Scientist: The starting design is a nanobody, and its target is an inorganic pyrophosphatase from Pseudomonadota.

Target sequence: MSFAKVPAGKDAPNDIYVIVENPAKTPNTKYEVDKDMDCLIVDRFAPTMLSFPAHYGYINKTLGGDGDPVDAFVLTDINVVPGAVIRCKPIGMLVTEDESGMDEKLICVPHEKLDRRSAKFNDLDDVDDLFKAQLEHFYKHYKDLEEGKWVKISGWGNAAEAKEVIVKGIENYEG

Starting nanobody sequence: DVQLQASGGGSVQAGGSLRLSCVASQNVSNFKFVGWYRQVPGSQRERVALIISNYIAYAGSVEGRFTISRDNAKNSIYLQMNNLKPEDSAVYYCRAYKGKHYWGQGTQVTVSS

This is the structural model for those sequences.
């Protein structure tokens, strides 16, 4: 399988593909797709015991505000392996700030063709308040043991704002 | 290879309308991304309107006044521009994506007050 060939979506921005680099609840290891080798590598062993509260990855063939592909979370209780490509719909986003600047991260659910329970999730207000709090807590603390690194949440965005981020990412992608 | 031919520019008074056309060398239904961009001398090209698959996005400054569309039978992409303002004066370019980005030559739009 080639990560480089994965399109941004079947019908972006409403119907997108997320390449999961780091599945939920997998501490200590941060995976990253290396674009030159077209494979999944270990980027680092994280000193924190905190883990991503949802599956985390990116939308290929997009260029985000930080010069990397647009990042995305996939909210599901179903396990996936690192490198899995999940067909999703965006329902919101969060904006983080770190030592390198501002970044947008999508909040997605699996596409309804994969999981009919996703039909109930269409906008940010459909995301559970505890999950939002868990994500805020995770970002506030997960780099605490890494010198000079930090993250904070600067804001939340709705589904329309998330789709605009995807559109801009596709628009700005040159390759 | 894809070739795009833009036309329909011209001069119009503020409040007027123009319709830009872009004829593609291939069926426009084959492009998941098509759009219109504009450029004022000394500035970067900026989005005016685009279609990605079934999704349409507009620049905030033109929303409600401009409409992008495509016509598969005529192999064309259109930009209907209504209620034109002097700040809409620019060279307008059509754009399509198929493996890489393709641009038409520009068509000048000039809006006088």
């Amino acid at each position: 399988m080639s990560f480089a060939k994965v399109p941004a979506g079947k019908d972006a921005p409403n119907d997108i593909y997320v390449i999961v680099e780091n599945p939920a609840k997998t501490p200590n290891t941060k995976y990253e797709v290396d674009k030159d080798m077209d494979c999944l590598i270990v980027d680092r062993f994280a000193p924190t015991m905190l883990s991503f509260p949802a599956h985390y990855g990116y939308i290929n063939k997009t260029l985000g505000g930080d010069g990397d592909p647009v990042d995305a979370f996939v909210l599901t209780d179903i396990n996936v392996v690192p490198g899995a490509v999940i067909r999703c719909k965006p329902i919101g986003m969060l904006v983080t700030e770190d030592e390198s600047g501002m970044d947008e991260k999508l909040i997605c659910v699996p596409h309804e063709k994969l999981d009919r329970r996703s039909a109930k999730f269409n906008d940010l207000d459909d995301v559970d308040d505890l999950f939002k709090a868990q994500l805020e807590h995770f970002y506030k603390h997960y780099k605490d043991l890494e010198e000079g690194k930090w993250v904070k949440i600067s804001g939340w965005g709705n589904a329309a704002e998330a789709k605009e981020v995807i559109v801009k990412g596709i628009e700005n992608y040159e390759g | 290879d894809v070739q795009l031919q833009a036309s329909g520019g011209g001069s119009v008074q503020a409040g007027g309308s123009l319709r830009l056309s872009c004829v593609a060398s291939q069926n426009v239904s084959n492009f998941k991304f098509v759009g219109w961009y504009r450029q004022v001398p000394g500035s970067q090209r900026e989005r005016v309107a685009l279609i990605i698959s079934n999704y349409i996005a507009y620049a905030g400054s033109v929303e409600g006044r401009f409409t992008i569309s495509r016509d598969n039978a005529k192999n064309s992409i259109y930009l209907q521009m209504n209620n034109l303002k002097p700040e809409d004066s620019a060279v307008y370019y059509c754009r399509a994506y198929k493996g890489k980005h393709y641009w038409g030559q520009g068509t000048q739009v000039t809006v006088s007050s």

Numbering runs sequentially along each chain, with no antibody scheme. How does the binder sit?

Colleague: Every structure and outcome here is computed, and none is measured. The binder lies against a helix near the target's C-terminus and a loop near its N-terminus. Target E171, on the helix, is surrounded by binder residues: F33 and L50 pack against it, Y37 hydrogen-bonds to it, and R95 hydrogen-bonds to its backbone. Binder R47 forms salt bridges with it and with target E164.

In the binder's CDR2, L50, I52 and Y55 cover target V167, with I52 also reaching I170 and Y55 reaching P13 and K163. Binder S53 and N54 hydrogen-bond to D11 in the target's loop.

Scientist: Does S to G at position 53 make this a weaker binder?

Colleague: Not weaker, just about equivalent in the prediction. Glycine gives up serine's hydrogen bond and packing with target D11, and binder L50 loses contact with target V167. That hydrogen bond seems dispensable, perhaps because binder N54 also holds D11. The starting design remains the current lead.

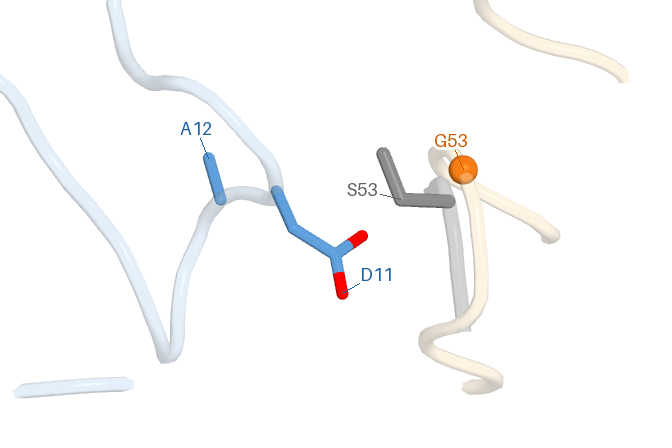
S to G at position 53 near target D11 and A12, with the old side chain gray, the new one orange and target residues blue. Here and below, any dashes link polar atoms that lie close in one sampled model; some don't hold up in repeat predictions, and the text doesn't count them.

Scientist: Choose one label for I to Y at position 52 with Y to K at position 55: beneficial, detrimental or neutral.

Colleague: Detrimental, and heavily so in the prediction. The variant has no reliable pose. Both original CDR2 residues cover nonpolar target surface around V167. Tyrosine may be too bulky at 52, or lysine a poor replacement for the ring at 55, but their effects can't be separated.

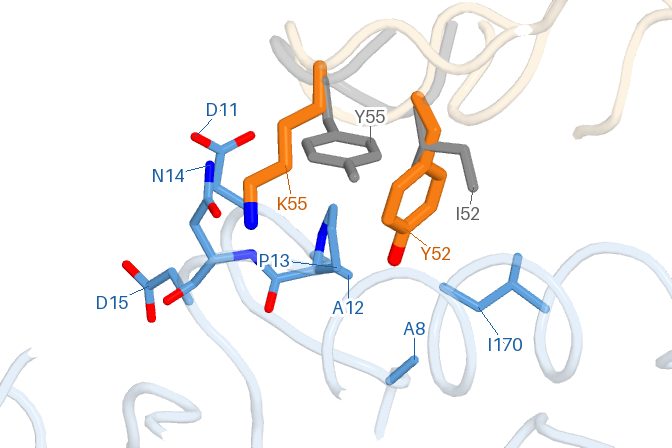
I to Y at position 52 and Y to K at position 55, overlaid on the earlier pose near target D11, A12, P13 and I170.

Scientist: Does L to S at position 50 weaken or strengthen binding?

Colleague: It weakens predicted binding sharply, leaving no dependable pose. Leucine rests on target V167 and E171. A small, polar serine probably leaves a gap in the middle of the interface.

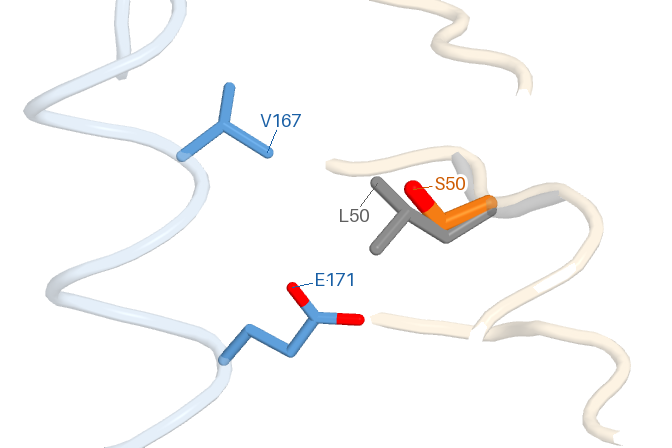
L to S at position 50, overlaid on the earlier pose beside target V167 and E171.

Scientist: Does binding get worse or better with F to R at position 33?

Colleague: Much worse, most likely, and the binder can't be placed with confidence. The CDR1 phenylalanine packs against target E171. Arginine might seem a natural partner for a glutamate, but binder R47 and R95 are already there, and the site appears to favor a flat, nonpolar face.

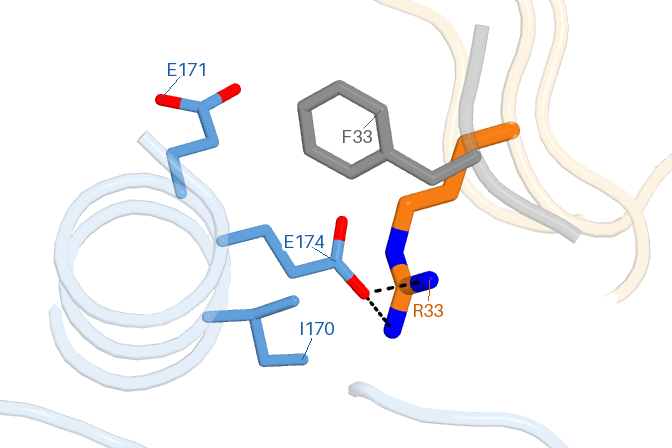
F to R at position 33, with target I170, E171 and E174.

Scientist: Would Y to F at position 97 make it a weaker binder?

Colleague: No, it is predicted to be roughly equivalent. This CDR3 tyrosine only grazes the target's last residue, G175, and phenylalanine brushes Y173, E174 and G175. Binder S53 also stops packing on target D11. The tyrosine's hydroxyl apparently adds little, and the current lead stays.

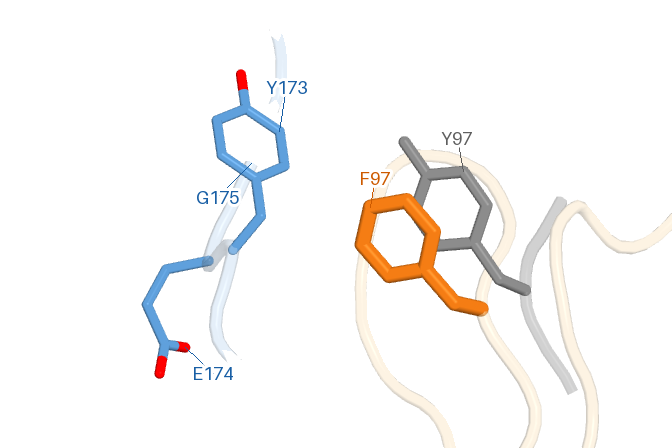
Y to F at position 97, with target Y173, E174 and G175.

Scientist: Is R to N at position 95 beneficial, detrimental or neutral?

Colleague: Strongly detrimental, as modelled, with no settled pose. The arginine reaches from CDR3 to the backbone of target E171. Asparagine can donate hydrogen bonds too, but it is probably too short, and it brings no positive charge to this acidic patch.

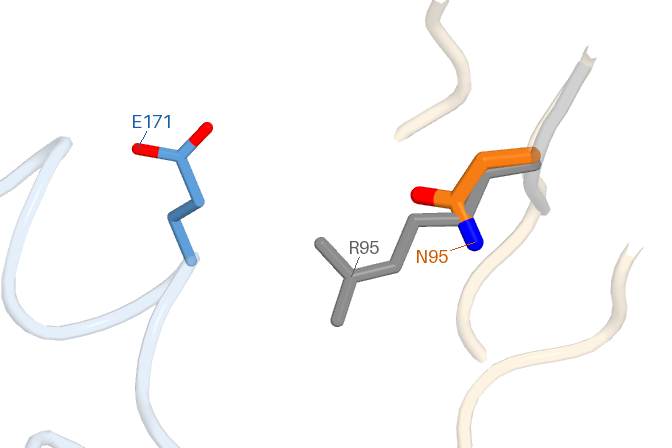
R to N at position 95, overlaid on the earlier pose beside target E171.

Scientist: Does F to I at position 33 with G to Q at position 99 weaken or strengthen binding?

Colleague: The pair greatly weakens predicted binding, and no convincing pose emerges. It removes the ring from target E171 and adds a side chain where glycine skims target G175. Losing the ring is a plausible cause, given the arginine result, but glutamine may contribute.

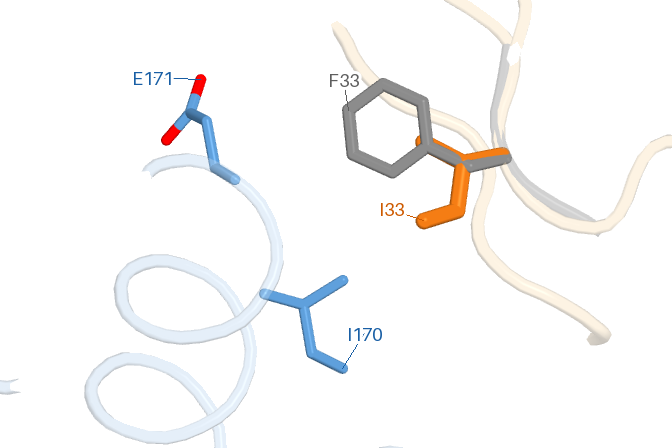
F to I at position 33, overlaid on the earlier pose beside target I170 and E171.

Scientist: Is binding worse or better with Y to K at position 97?

Colleague: Better, most likely. Where tyrosine hardly meets the target, lysine hydrogen-bonds to the backbone of I170 and Y173. Binder G99 gains a backbone-to-backbone hydrogen bond with target G175, though S53 loses its packing on D11. The end of a helix exposes carbonyl oxygens, which plausibly suit a flexible, positive side chain better than either ring. This variant becomes the current lead.

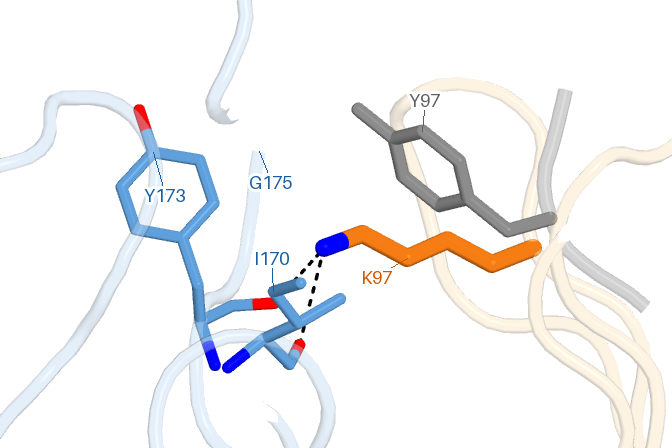
Y to K at position 97, with target I170, Y173 and G175.

Scientist: Do N to K at position 54 and R to Y at position 95 make it a weaker binder?

Colleague: Yes, a far weaker one in the prediction, without a trustworthy pose. The pair replaces the residues that hydrogen-bond to target D11 and the E171 backbone. The earlier asparagine result makes position 95 a suspect, but doesn't clear lysine at 54.

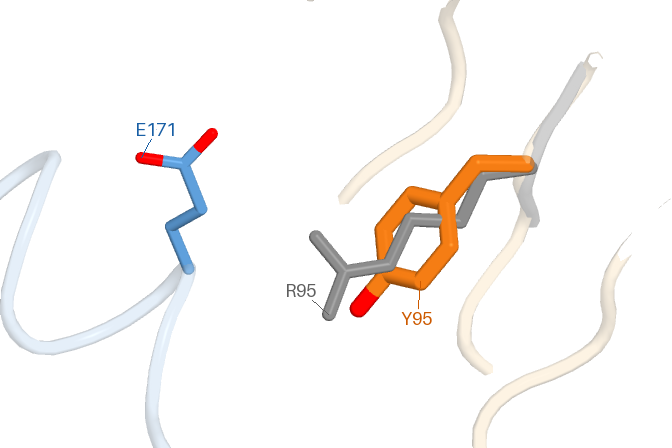
R to Y at position 95, overlaid on the earlier pose beside target E171.

Scientist: Which label fits A to V at position 57: beneficial, detrimental or neutral?

Colleague: Neutral, by the prediction. This CDR2 alanine has no consistent target contact, and valine just brushes E164 and V167. Meanwhile binder L50 loses its packing on target V167, and I52 on I170. The added bulk brings no net gain and isn't carried forward.

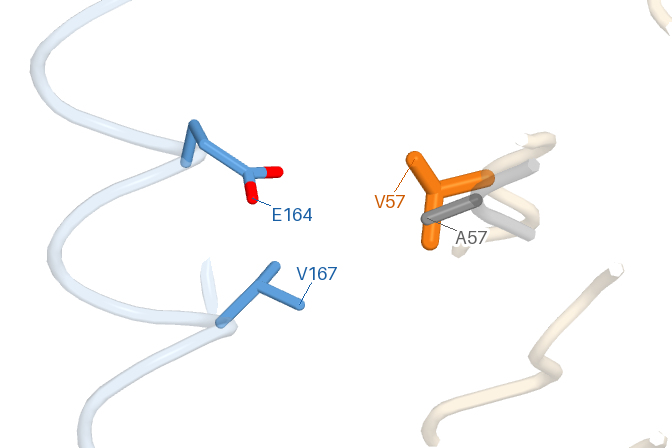
A to V at position 57, with target E164 and V167.

Scientist: Does K to L at position 32 with V to M at position 34 weaken or strengthen binding?

Colleague: Neither; predicted binding holds about steady. Neither original CDR1 residue keeps a target contact. Leucine lightly touches target I170, while methionine stays off the interface. Binder S53 regains its hydrogen bond to target D11, but G99 loses its bond to G175. The current lead is unchanged.

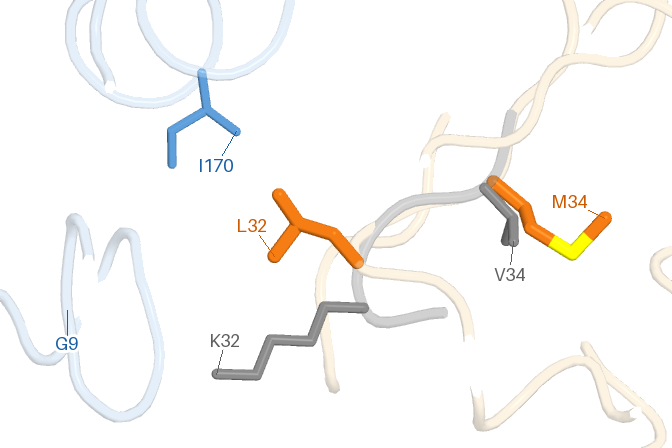
K to L at position 32 and V to M at position 34, with target G9 and I170.

Scientist: Does binding get worse or better with F to I at position 33 and N to T at position 54?

Colleague: Worse, most likely. In the current lead, F33 packs on target I170 and E171, whereas isoleucine keeps only I170. Threonine preserves the hydrogen bond to target D11 and adds packing there. Binder S53 bonds to D11 too, while L50 slips off V167. The lost cover on E171 fits the other results at 33, though this variant doesn't isolate it.

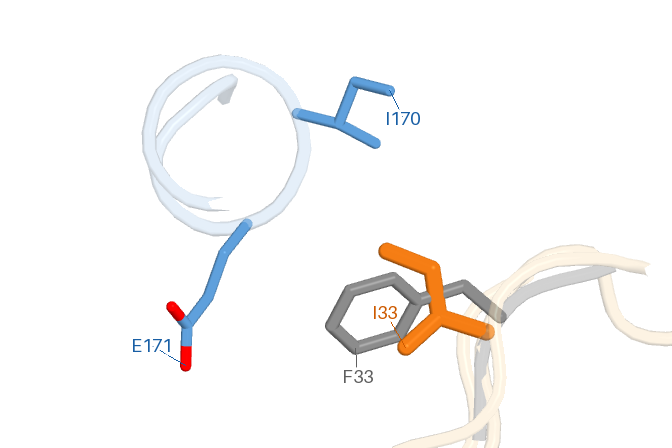
F to I at position 33, with target I170 and E171.

Scientist: Is the binder weaker with N to S at position 30?

Colleague: Not weaker, just about equivalent as computed. Neither side chain makes lasting contact with the target from this part of CDR1, so the current lead keeps its asparagine.

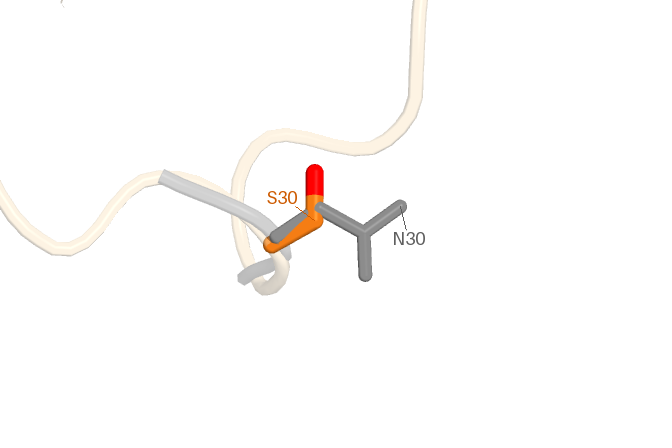
N to S at position 30, with no target residue close enough to draw.

Scientist: How would you label K to L at position 32 with I to L at position 52: beneficial, detrimental or neutral?

Colleague: Beneficial, by a large predicted margin. Isoleucine at 52 packs on target V167 and I170, whereas leucine packs on A12 and I170, linking the target's loop and helix. L32 again grazes I170, binder S53 regains its bond to D11, and G99 loses its bond to G175.

Those last changes also appear in the neutral variant containing L32, so I suspect leucine's different branching fits better at 52. That substitution is never tested alone, however, and both enter the current lead.

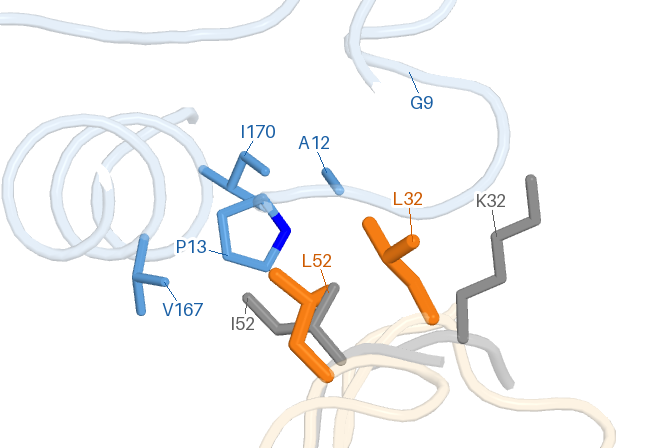
I to L at position 52 and K to L at position 32, with target G9, A12, P13, V167 and I170.

Scientist: Does R to K at position 95 with K to Y at position 97 weaken or strengthen binding?

Colleague: It weakens predicted binding. Lysine at 95 keeps the charge but only skims target E171, losing the backbone hydrogen bond. Tyrosine at 97 likewise gives up the bond to the backbone of target Y173, and binder S53 loses its bond to D11. Charge alone seems unable to reproduce arginine's contact, although undoing the earlier gain at 97 could also explain the decline.

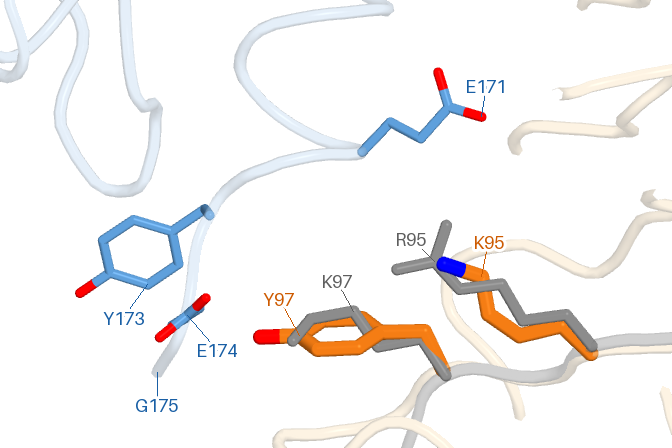
K to Y at position 97 and R to K at position 95, with target E171, Y173, E174 and G175.

Scientist: Is binding worse or better with G to D at position 99?

Colleague: Better, most likely, though the contacts don't explain why. Glycine brushes target E174 and G175, aspartate brushes only G175, and binder K97 loses its hydrogen bond to the Y173 backbone. The substitution joins the current lead.

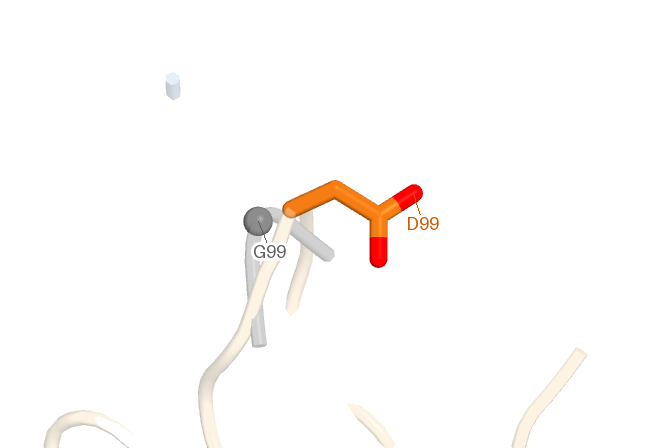
G to D at position 99, with no target residue close enough to draw.

Scientist: Which design comes out best overall?

Colleague: That last variant, which is predicted to bind far better than the start and has a confidently modelled interface. It carries K to L at position 32, I to L at position 52, Y to K at position 97 and G to D at position 99.

Final nanobody sequence: DVQLQASGGGSVQAGGSLRLSCVASQNVSNFLFVGWYRQVPGSQRERVALILSNYIAYAGSVEGRFTISRDNAKNSIYLQMNNLKPEDSAVYYCRAKKDKHYWGQGTQVTVSS

Here binder L32 packs on target I170, and K97 hydrogen-bonds to the backbone of G175. Binder H101 bonds to the backbone of target Y173 and packs on E174.

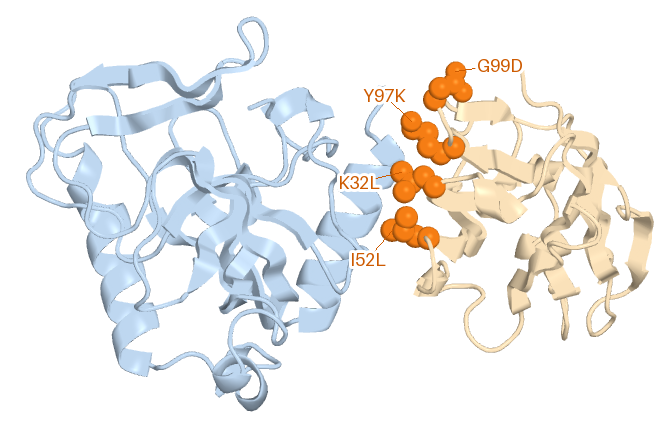
The whole final complex, with the target pale blue, the binder pale orange and side chains that differ from the start as orange spheres.

Scientist: So what does this target want from a binder?

Colleague: The predictions favor enclosing target E171 with an aromatic ring at binder position 33, leucine at 50 and arginine at 95. Framework Y37 and R47 supply hydrogen bonding and salt bridges, though neither is varied. The target's nonpolar A12, P13, V167 and I170 suit hydrophobic cover from L32, L52 and Y55. Its C-terminal backbone favors lysine over a ring at 97, and aspartate is preferred to glycine at 99 for unclear reasons.

The changes tried at 30, 34, 53 and 57 appear to matter little. The predictions argue against a small polar residue at 50, replacing the ring at 33 or the arginine at 95, and pairing tyrosine at 52 with lysine at 55.